Shaping a nanobody against a DUF427 domain-containing protein

A glutamate on a short helix stood out in the site studied here, offering its negative charge beside a patch of leucine and proline side chains. The target was a DUF427 domain-containing protein from leotiomyceta, and the binder was a nanobody. All structures and binding outcomes here were computed, not measured.

Target sequence: MQKITGMFHHHHDKDKSGSSHHATASINGTNIADANSYEFVEGTIYFPLSSLKDAESLLVPSNKQYTCPWKGESQYYDLQVGGQTYKDAAWAYPTPLAKAAHIKDHIAFDRSIVKTEKH

Starting nanobody: QVQLQESGGGLVQAGGSLRLSCTTSGFGGRIILMSWFRQAPGEEREFVGAIRGKDSKTYYADSVKGRFTISRDNAKNTFYLQMNSLKTEDTAVYYCAALALDLVTGKLKFYWGQGTQVTVSS

Backbone model:
């Protein structure tokens, strides 16, 4: 390894924090994201879209609107898991403003609905 | 090399219809979700509707439900937004946007078109 990131420091130092950028998300015991890198912004884990389990079945666009002054316009999603629909449980910034470029192609979850963990 | 290009915008009278096209190129991978958004001057960008790649299930914002229809033609690599019963408040720049695999990196990404203007006159 040796890696590099978060960058550049994803770092990897062979210290004991072996998965220093590992994060997971689950609903009712079902794993919906498992990432080996993530962004942490304002206390919220932003998961790469590629870390989602079955994104095509999971995400349903919703009408909730919010524009963050420095991140830009958000897009909210309902989550569909196990036959249940969880309203407005996720959001992304598909066209983030410059200061938030690092969370482009990432998604965050509402922690009152989705259990997220850093490992 | 991935591109989304909207076309079909223009001037139309209230009550009229217009069909927008979103032509895709450079997608060797699967488009997971194709969405339409719009933005009027001085307003936030608004979700209009989407079509899911795997089963073509469609989703619409309440403001357009019953008036707008999203469809696709896989042979032409094109998605459509049929807009009927147009109102002056539908005046906006319309964008298509995809959630799709980037073939170079293998990662899911958001892609955006450049937009096409729709103007609805009274």
């Amino acid at each position: 390894m040796q890696k590099i990131t978060g960058m550049f420091h994803h770092h990897h130092d062979k210290d004991k924090s072996g998965s220093s950028h590992h994060a997971t998300a689950s609903i009712n015991g079902t794993n919906i994201a498992d990432a080996n890198s993530y962004e942490f912004v304002e206390g919220t884990i932003y998961f790469p879209l590629s870390s989602l389990k079955d994104a095509e079945s999971l995400l349903v666009p919703s009408n909730k609107q919010y524009t963050c002054p420095w991140k830009g316009e958000s897009q909210y999603y309902d989550l569909q898991v196990g036959g249940q629909t969880y309203k407005d449980a996720a959001w992304a910034y598909p066209t983030p403003l410059a200061k938030a470029a690092h969370i482009k192609d990432h998604i965050a979850f509402d922690r009152s609905i989705v259990k997220t963990e850093k490992h | 090399q991935v591109q989304l290009q909207e076309s079909g915008g223009g001037l139309v009278q209230a009550g009229g219809s217009l069909r927008l096209s979103c032509t895709t190129s450079g997608f060797g991978g699967r488009i997971i979700l194709m969405s339409w958004f719009r933005q009027a001057p001085g307003e936030e960008r608004e979700f209009v509707g989407a079509i899911r790649g795997k089963d073509s299930k469609t989703y619409y914002a309440d403001s357009v439900k019953g008036r707008f229809t999203i469809s696709r033609d896989n042979a032409k690599n094109t998605f459509y937004l049929q807009m009927n019963s147009l109102k002056t408040e539908d005046t906006a720049v319309y964008y298509c946007a995809a959630l799709a695999l980037d073939l170079v990196t293998g990662k899911l990404k958001f892609y955006w078109g450049q937009g096409t203007q729709v103007t609805v006159s009274s």

Numbering is sequential along each chain, not by an antibody scheme. Initially, the binder's CDR1 and CDR2 loops met that glutamate, target E56, and the surface around P61. CDR3 lay against target L49, S50 and D105, while the framework reached T67, E73 and T95. All mutations were in the binder.

1. The first trial combined R to L at position 30, K to R at 109 and F to Y at 110. R30 had formed a salt bridge with target E56, K109 had touched D105, and F110 had nestled against L49, A92, P94 and D105. In this variant, the predicted hold on the target was far weaker. No reliable pose emerged, so contacts could not explain the loss.

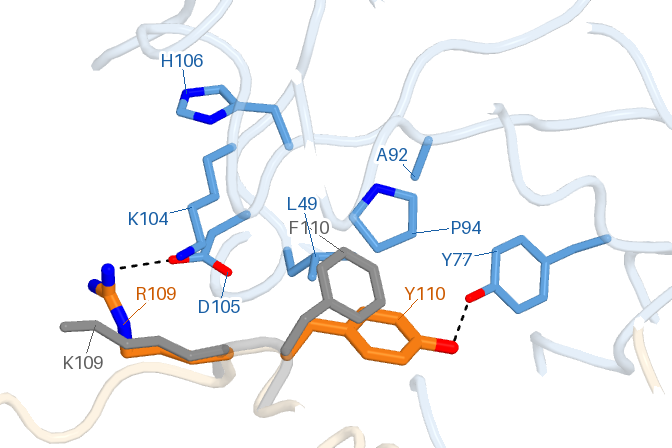
F to Y at 110 and K to R at 109 near target L49, P94 and D105, with old side chains gray, new ones orange and target residues blue. In every panel, a dashed line is a polar contact in that particular model; the discussion ignores those that don't recur across predictions.

2. Next came R to K at position 30 and K to S at 54. Both old residues had contacted target E56, and K54 had also hydrogen-bonded to S57. Modelled binding was about level with the starting design, which was kept. K30 preserved the salt bridge and S54 bonded to the E56 backbone, suggesting that neither original side chain was essential.

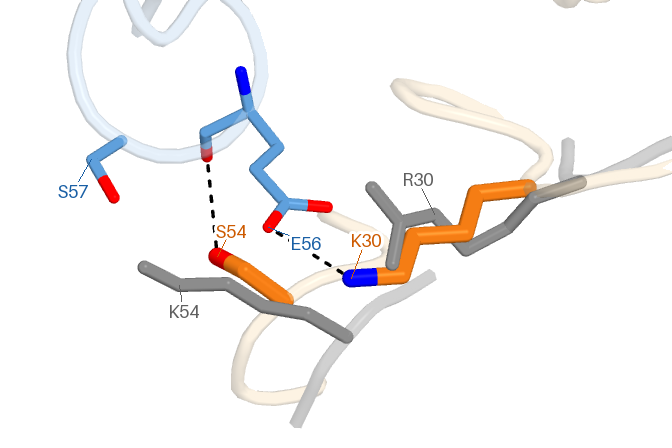
K to S at 54 and R to K at 30 beside target E56 and S57.

3. The binder was changed by I to L at position 32, L to R at 33 and L to Y at 99. I32 had rested on target E56 and L33 on P61, while L99 had grazed L49 and L59. Severe impairment of predicted binding followed, with no dependable pose. Added charge or bulk may have suited this nonpolar surface poorly.

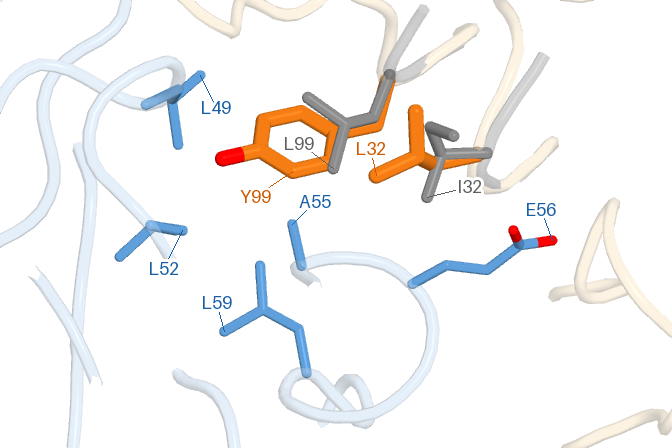
I to L at 32 and L to Y at 99, laid onto the earlier pose near target L49, E56 and L59.

4. This trial made R to K at position 30, K to Q at 109 and F to L at 110. R30 had paired with target E56, K109 had met D105, and F110 had covered L49, A92 and P94. Against the starting design, the computed outcome was strongly negative. The binder could not be placed reliably, but the earlier tolerance of K30 cast suspicion on the CDR3 mutations.

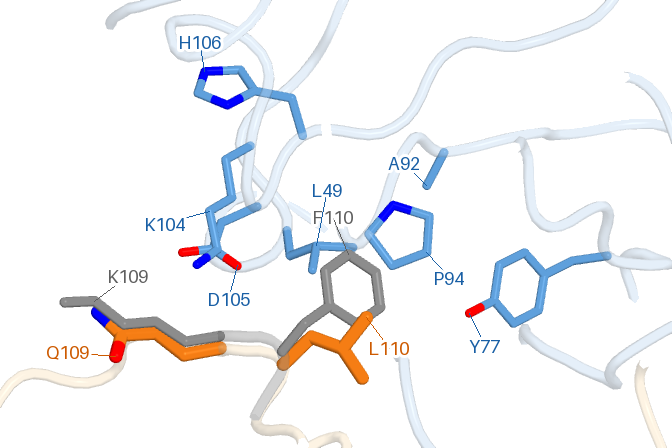
F to L at 110 and K to Q at 109 near target L49, P94 and D105.

5. The mutations were K to N at position 54, L to N at 108 and F to R at 110. K54 had bonded to target E56 and S57, while L108 and F110 had shared L49. The modelled grip was much weaker, and no trustworthy pose was found. Replacing two hydrophobic partners of L49 with polar residues was a plausible cause.

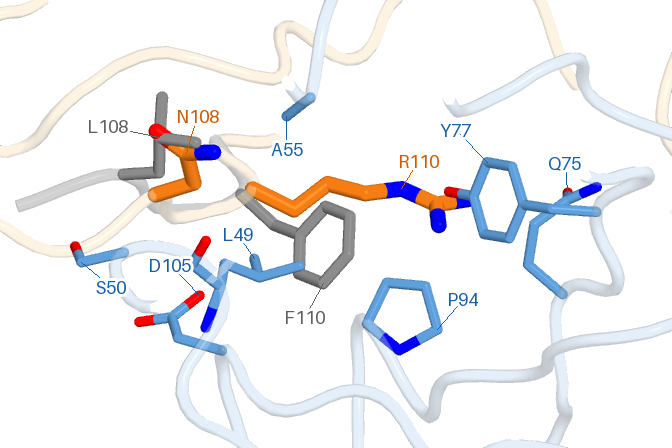
F to R at 110 and L to N at 108, laid onto the earlier pose near target L49, S50 and P94.

6. This variant carried I to L at position 32, K to S at 54 and L to I at 108. I32 and K54 had met target E56, and L108 had touched L49 and bonded through its backbone to S50. The result was a predicted gain, making this the best design so far. L32 and S54 stayed on E56, I108 added packing against S50, and binder L99 settled onto L49. A snugger CDR3 may have helped, though no mutation was isolated.

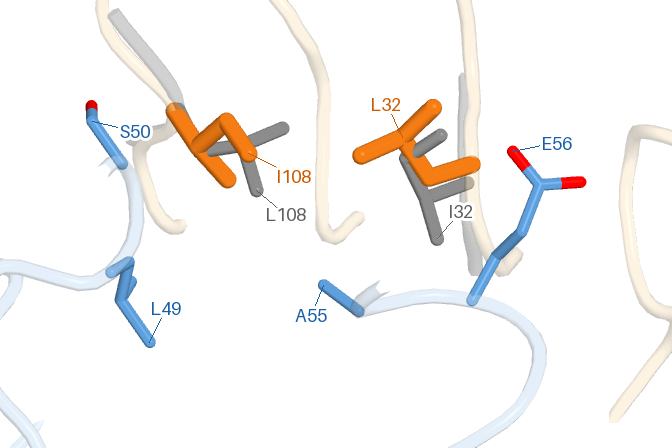
L to I at 108 and I to L at 32 with target L49, S50, A55 and E56.

7. That design was changed by L to V at position 32 and L to T at 33, whose leucines had touched target E56 and P61 respectively. Predicted binding suffered. V32 added target A55 and T33 still met P61, but binder S54 lost hydrogen bonds to E56. The smaller, more polar threonine may have covered the proline less well.

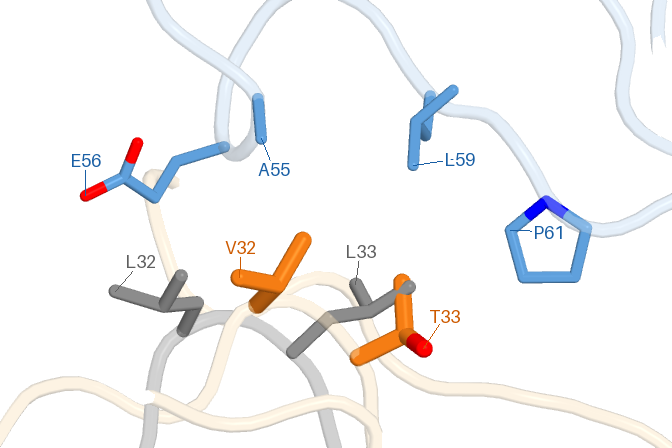
L to V at 32 and L to T at 33 near target A55, E56, L59 and P61.

8. Next were L to I at position 32 and K to A at 107. L32 had leaned on target E56, and K107 had only brushed S50. The computed outcome was positive, and both mutations were carried forward. I32 reached target A55 as well as E56, binder L33 gained Y77, and binder R52 bonded to Q80. S54 lost the same bonds as in trial 7, suggesting that they were dispensable. Better packing or removal of a little-used lysine could have supplied the gain.

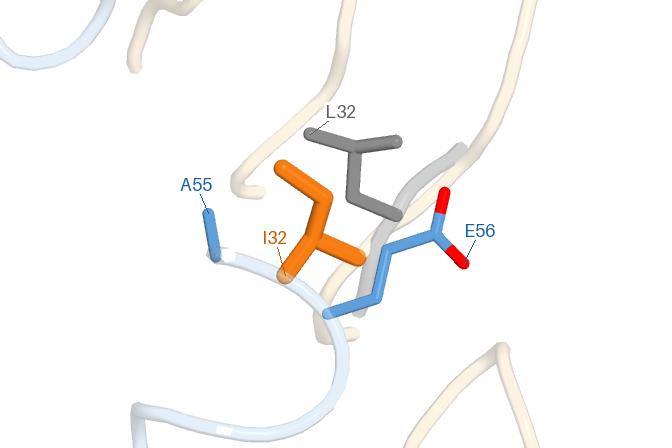
L to I at 32 beside target A55 and E56.

9. This trial paired Y to N at position 59 with A to I at 107. Binder Y59 had lain across target V60 and P61, and A107 had skimmed S50. The predicted hold was far weaker than in the best design so far. N59 bonded to the P61 backbone but gave up the packing, while I107 remained marginal. The missing aromatic ring was the likelier cause.

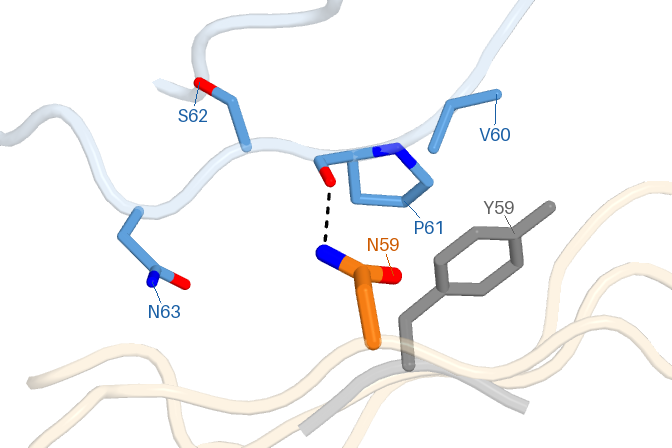
Y to N at 59 beside target V60, P61, S62 and N63.

10. The mutations were L to M at position 33, S to Y at 54 and F to V at 110. L33 had touched target P61 and Y77, S54 the E56 backbone, and F110 the L49, Y77, A92 and P94 cluster. Modelled binding showed a large loss. The binder adopted another pose, with M33 and V110 on target F8 and Y54 on P48 and S51, suggesting that the original fit had been disrupted.

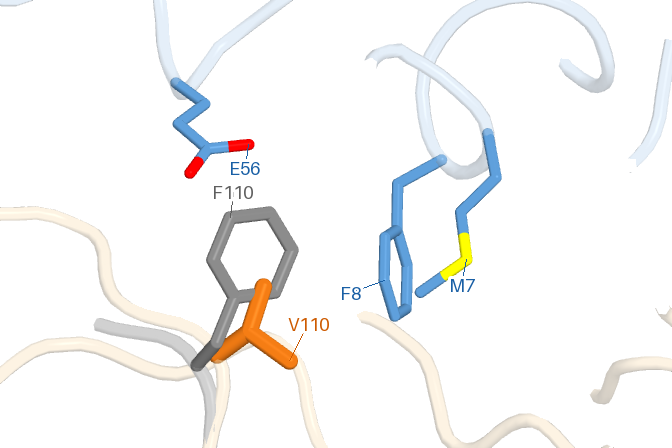
F to V at 110, with the old binder laid onto the new pose and target M7, F8 and E56 drawn.

11. The binder received L to I at position 33, A to Q at 107 and K to S at 109. L33 had contacted target P61 and Y77, A107 had grazed S50, and K109 had rested against D105. Predicted binding was enhanced, and this became the best design so far. I33 added target L59, Q107 and the binder's G106 backbone hydrogen-bonded to S50, and S109 bonded to D105. Broader nonpolar packing and well-placed polar groups may both have contributed.

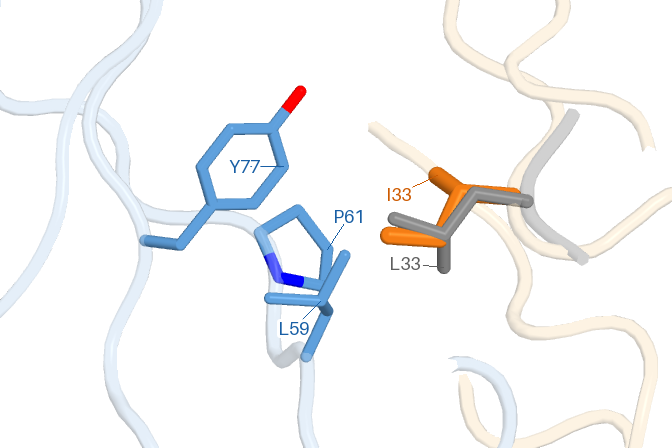
L to I at 33 against target L59, P61 and Y77.

12. This trial made I to M at position 33, G to L at 106 and I to Y at 108. I33 had spanned target L59, P61 and Y77, G106 had bonded to S50, and I108 had covered L49 and S50. The computed outcome was strongly negative. Y108 reached target A55, but M33 kept only P61 and L106 lost the backbone bond. Those losses probably outweighed the extra reach.

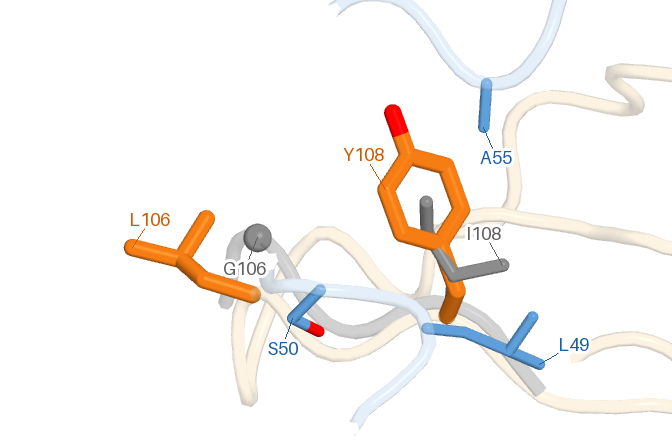
I to Y at 108 and G to L at 106 near target L49, S50 and A55.

13. Next came I to R at position 32 and S to K at 109. I32 had sat against target A55 and E56, and S109 had bonded to D105. The modelled hold was much weaker. R32 lost A55, binder R30 lost its salt bridge to E56, and K109 touched D105 without bonding. A second arginine may have displaced the first.

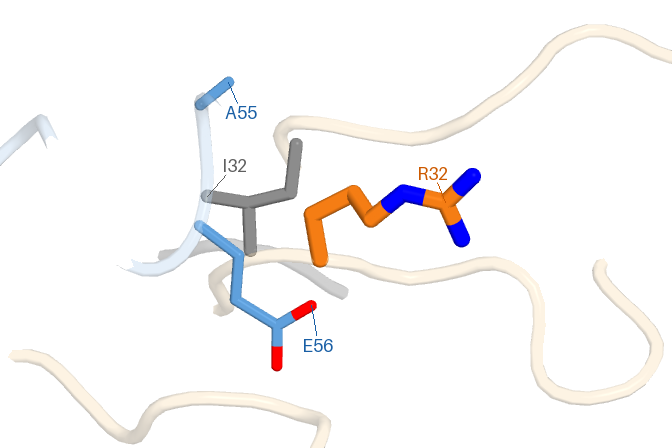
I to R at 32 beside target A55 and E56.

14. This variant combined G to K at position 106, S to T at 109 and F to S at 110. G106 had bonded to target S50 and S109 to D105, while F110 had covered L49, A92 and P94. Predicted binding fell far below the best design so far. K106 and T109 lost those bonds, and S110 traded ring packing for hydrogen bonds to target K104 and D105, apparently too little compensation.

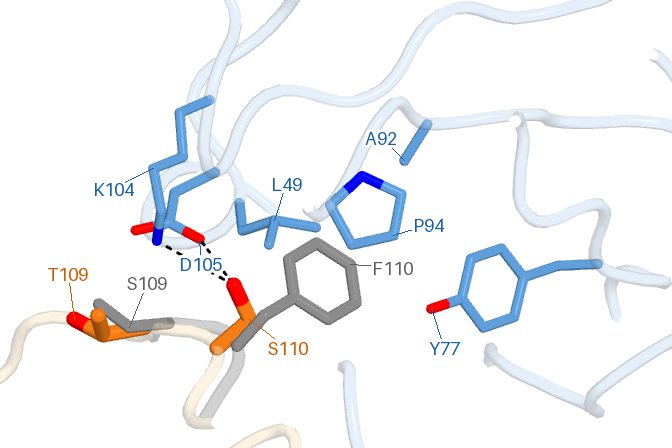
F to S at 110 and S to T at 109 near target L49, P94, K104 and D105.

15. The binder was changed by I to L at positions 32 and 33, and T to L at 58. I32 had met target A55 and E56, I33 had met L59, P61 and Y77, and T58 had lacked a lasting partner. Severe impairment was predicted. L32 retained only E56 and L33 only P61, suggesting that isoleucine's branch near the backbone fitted better. L58 also stayed off the target, leaving its role unclear.

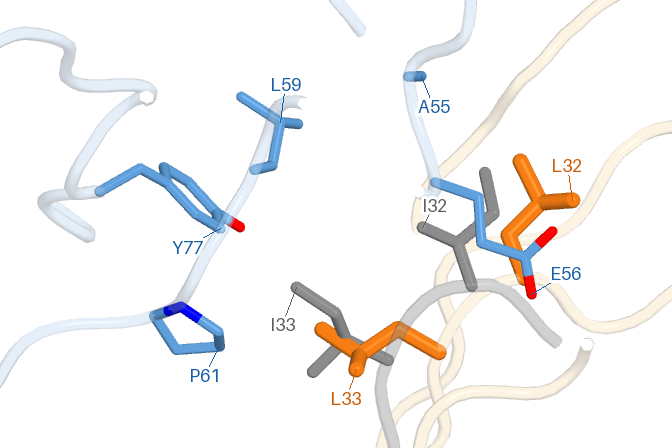
I to L at 32 and 33 near target A55, E56, L59, P61 and Y77.

16. Here I to L at positions 32 and 33 came with S to R at 109. The isoleucines had covered target A55, E56, L59, P61 and Y77, and S109 had bonded to D105. The computed outcome was negative. The leucines again kept only E56 and P61, while R109 formed a salt bridge with D105, which may have softened the loss.

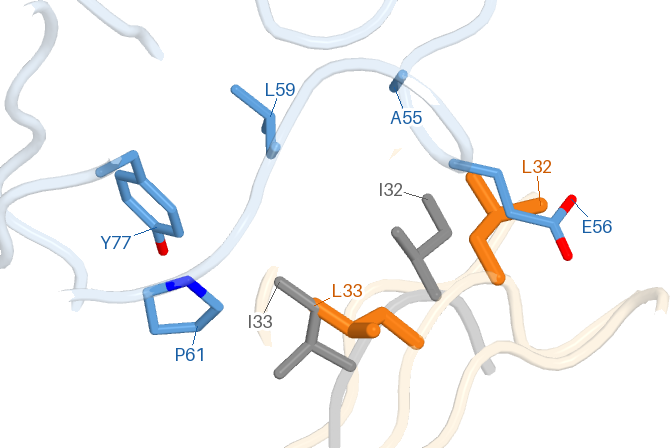
I to L at 32 and 33, with target A55, E56, L59, P61 and Y77 drawn.

17. The mutations were I to M at position 33, G to P at 106 and S to E at 109. I33 had touched target L59, P61 and Y77, while G106 had bonded to S50 and S109 to D105. The predicted grip was far weaker. M33 lost Y77, P106 left S50, and E109 put a negative charge beside D105. Repulsion probably compounded the lost contacts.

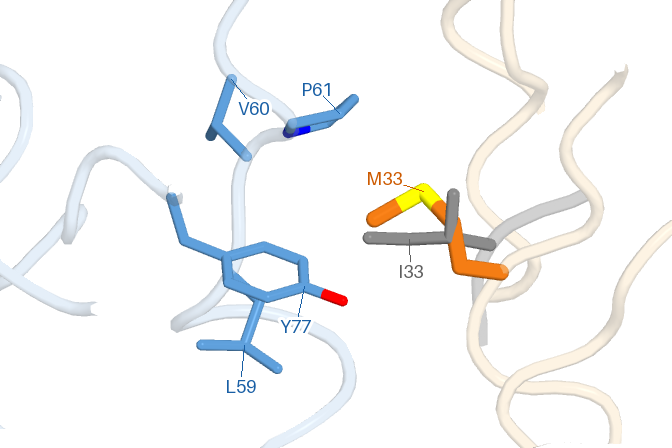
I to M at 33 beside target L59, V60, P61 and Y77.

18. This trial made R to S at position 30, G to Y at 106 and I to L at 108. R30 had paired with target E56, G106 with S50, and I108 with L49 and S50. The result was a predicted loss relative to the best design so far. S30 no longer reached E56, Y106 lost the backbone bond, and L108 stopped packing against S50. Any of these could have contributed.

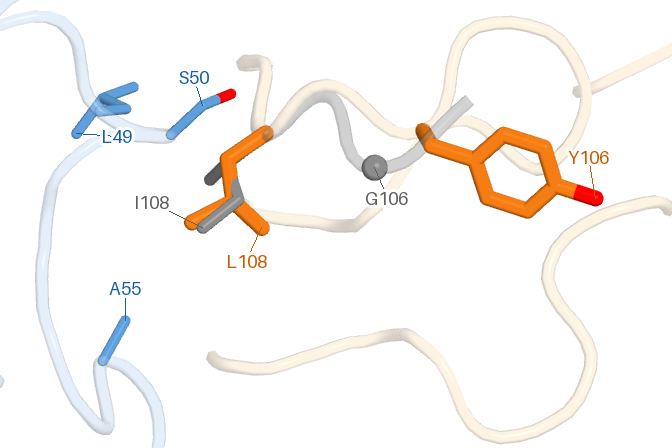
I to L at 108 and G to Y at 106 near target L49, S50 and A55.

The best design overall came from trial 11 and was predicted to bind far better than the start, with a confidently modelled interface. It carried L to I at position 33, K to S at 54, K to Q at 107, L to I at 108 and K to S at 109.

Final nanobody: QVQLQESGGGLVQAGGSLRLSCTTSGFGGRIIIMSWFRQAPGEEREFVGAIRGSDSKTYYADSVKGRFTISRDNAKNTFYLQMNSLKTEDTAVYYCAALALDLVTGQISFYWGQGTQVTVSS

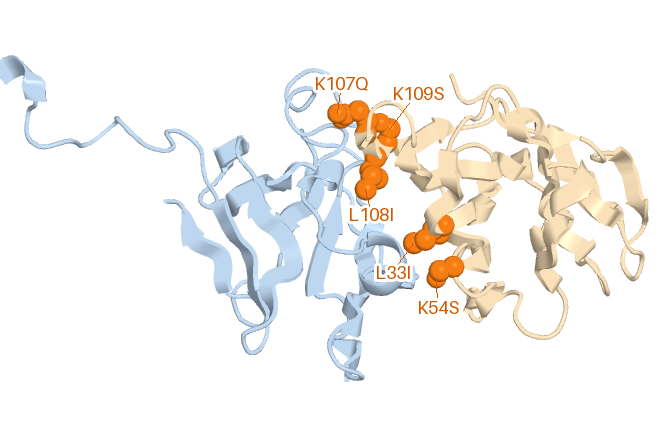
The final complex, with the target pale blue, the binder pale orange and side chains that differ from the start as orange spheres.

Because mutations always came in groups, preferences at single positions remained inferences. The predictions favored closely fitted hydrophobic side chains: binder I32 on target A55 and E56, I33 on L59, P61 and Y77, and I108 on L49 and S50. They also favored aromatic rings, with binder Y59 over target V60 and P61, and F110 against L49, A92 and P94. Around these, they favored arginine or lysine at position 30 for target E56, glycine at 106 and glutamine at 107 for S50, and serine at 109 for D105. They disfavored designs that replaced F110, Y59 or G106, put methionine or a polar residue at 33, added an arginine at 32, or set an acidic side chain beside target D105.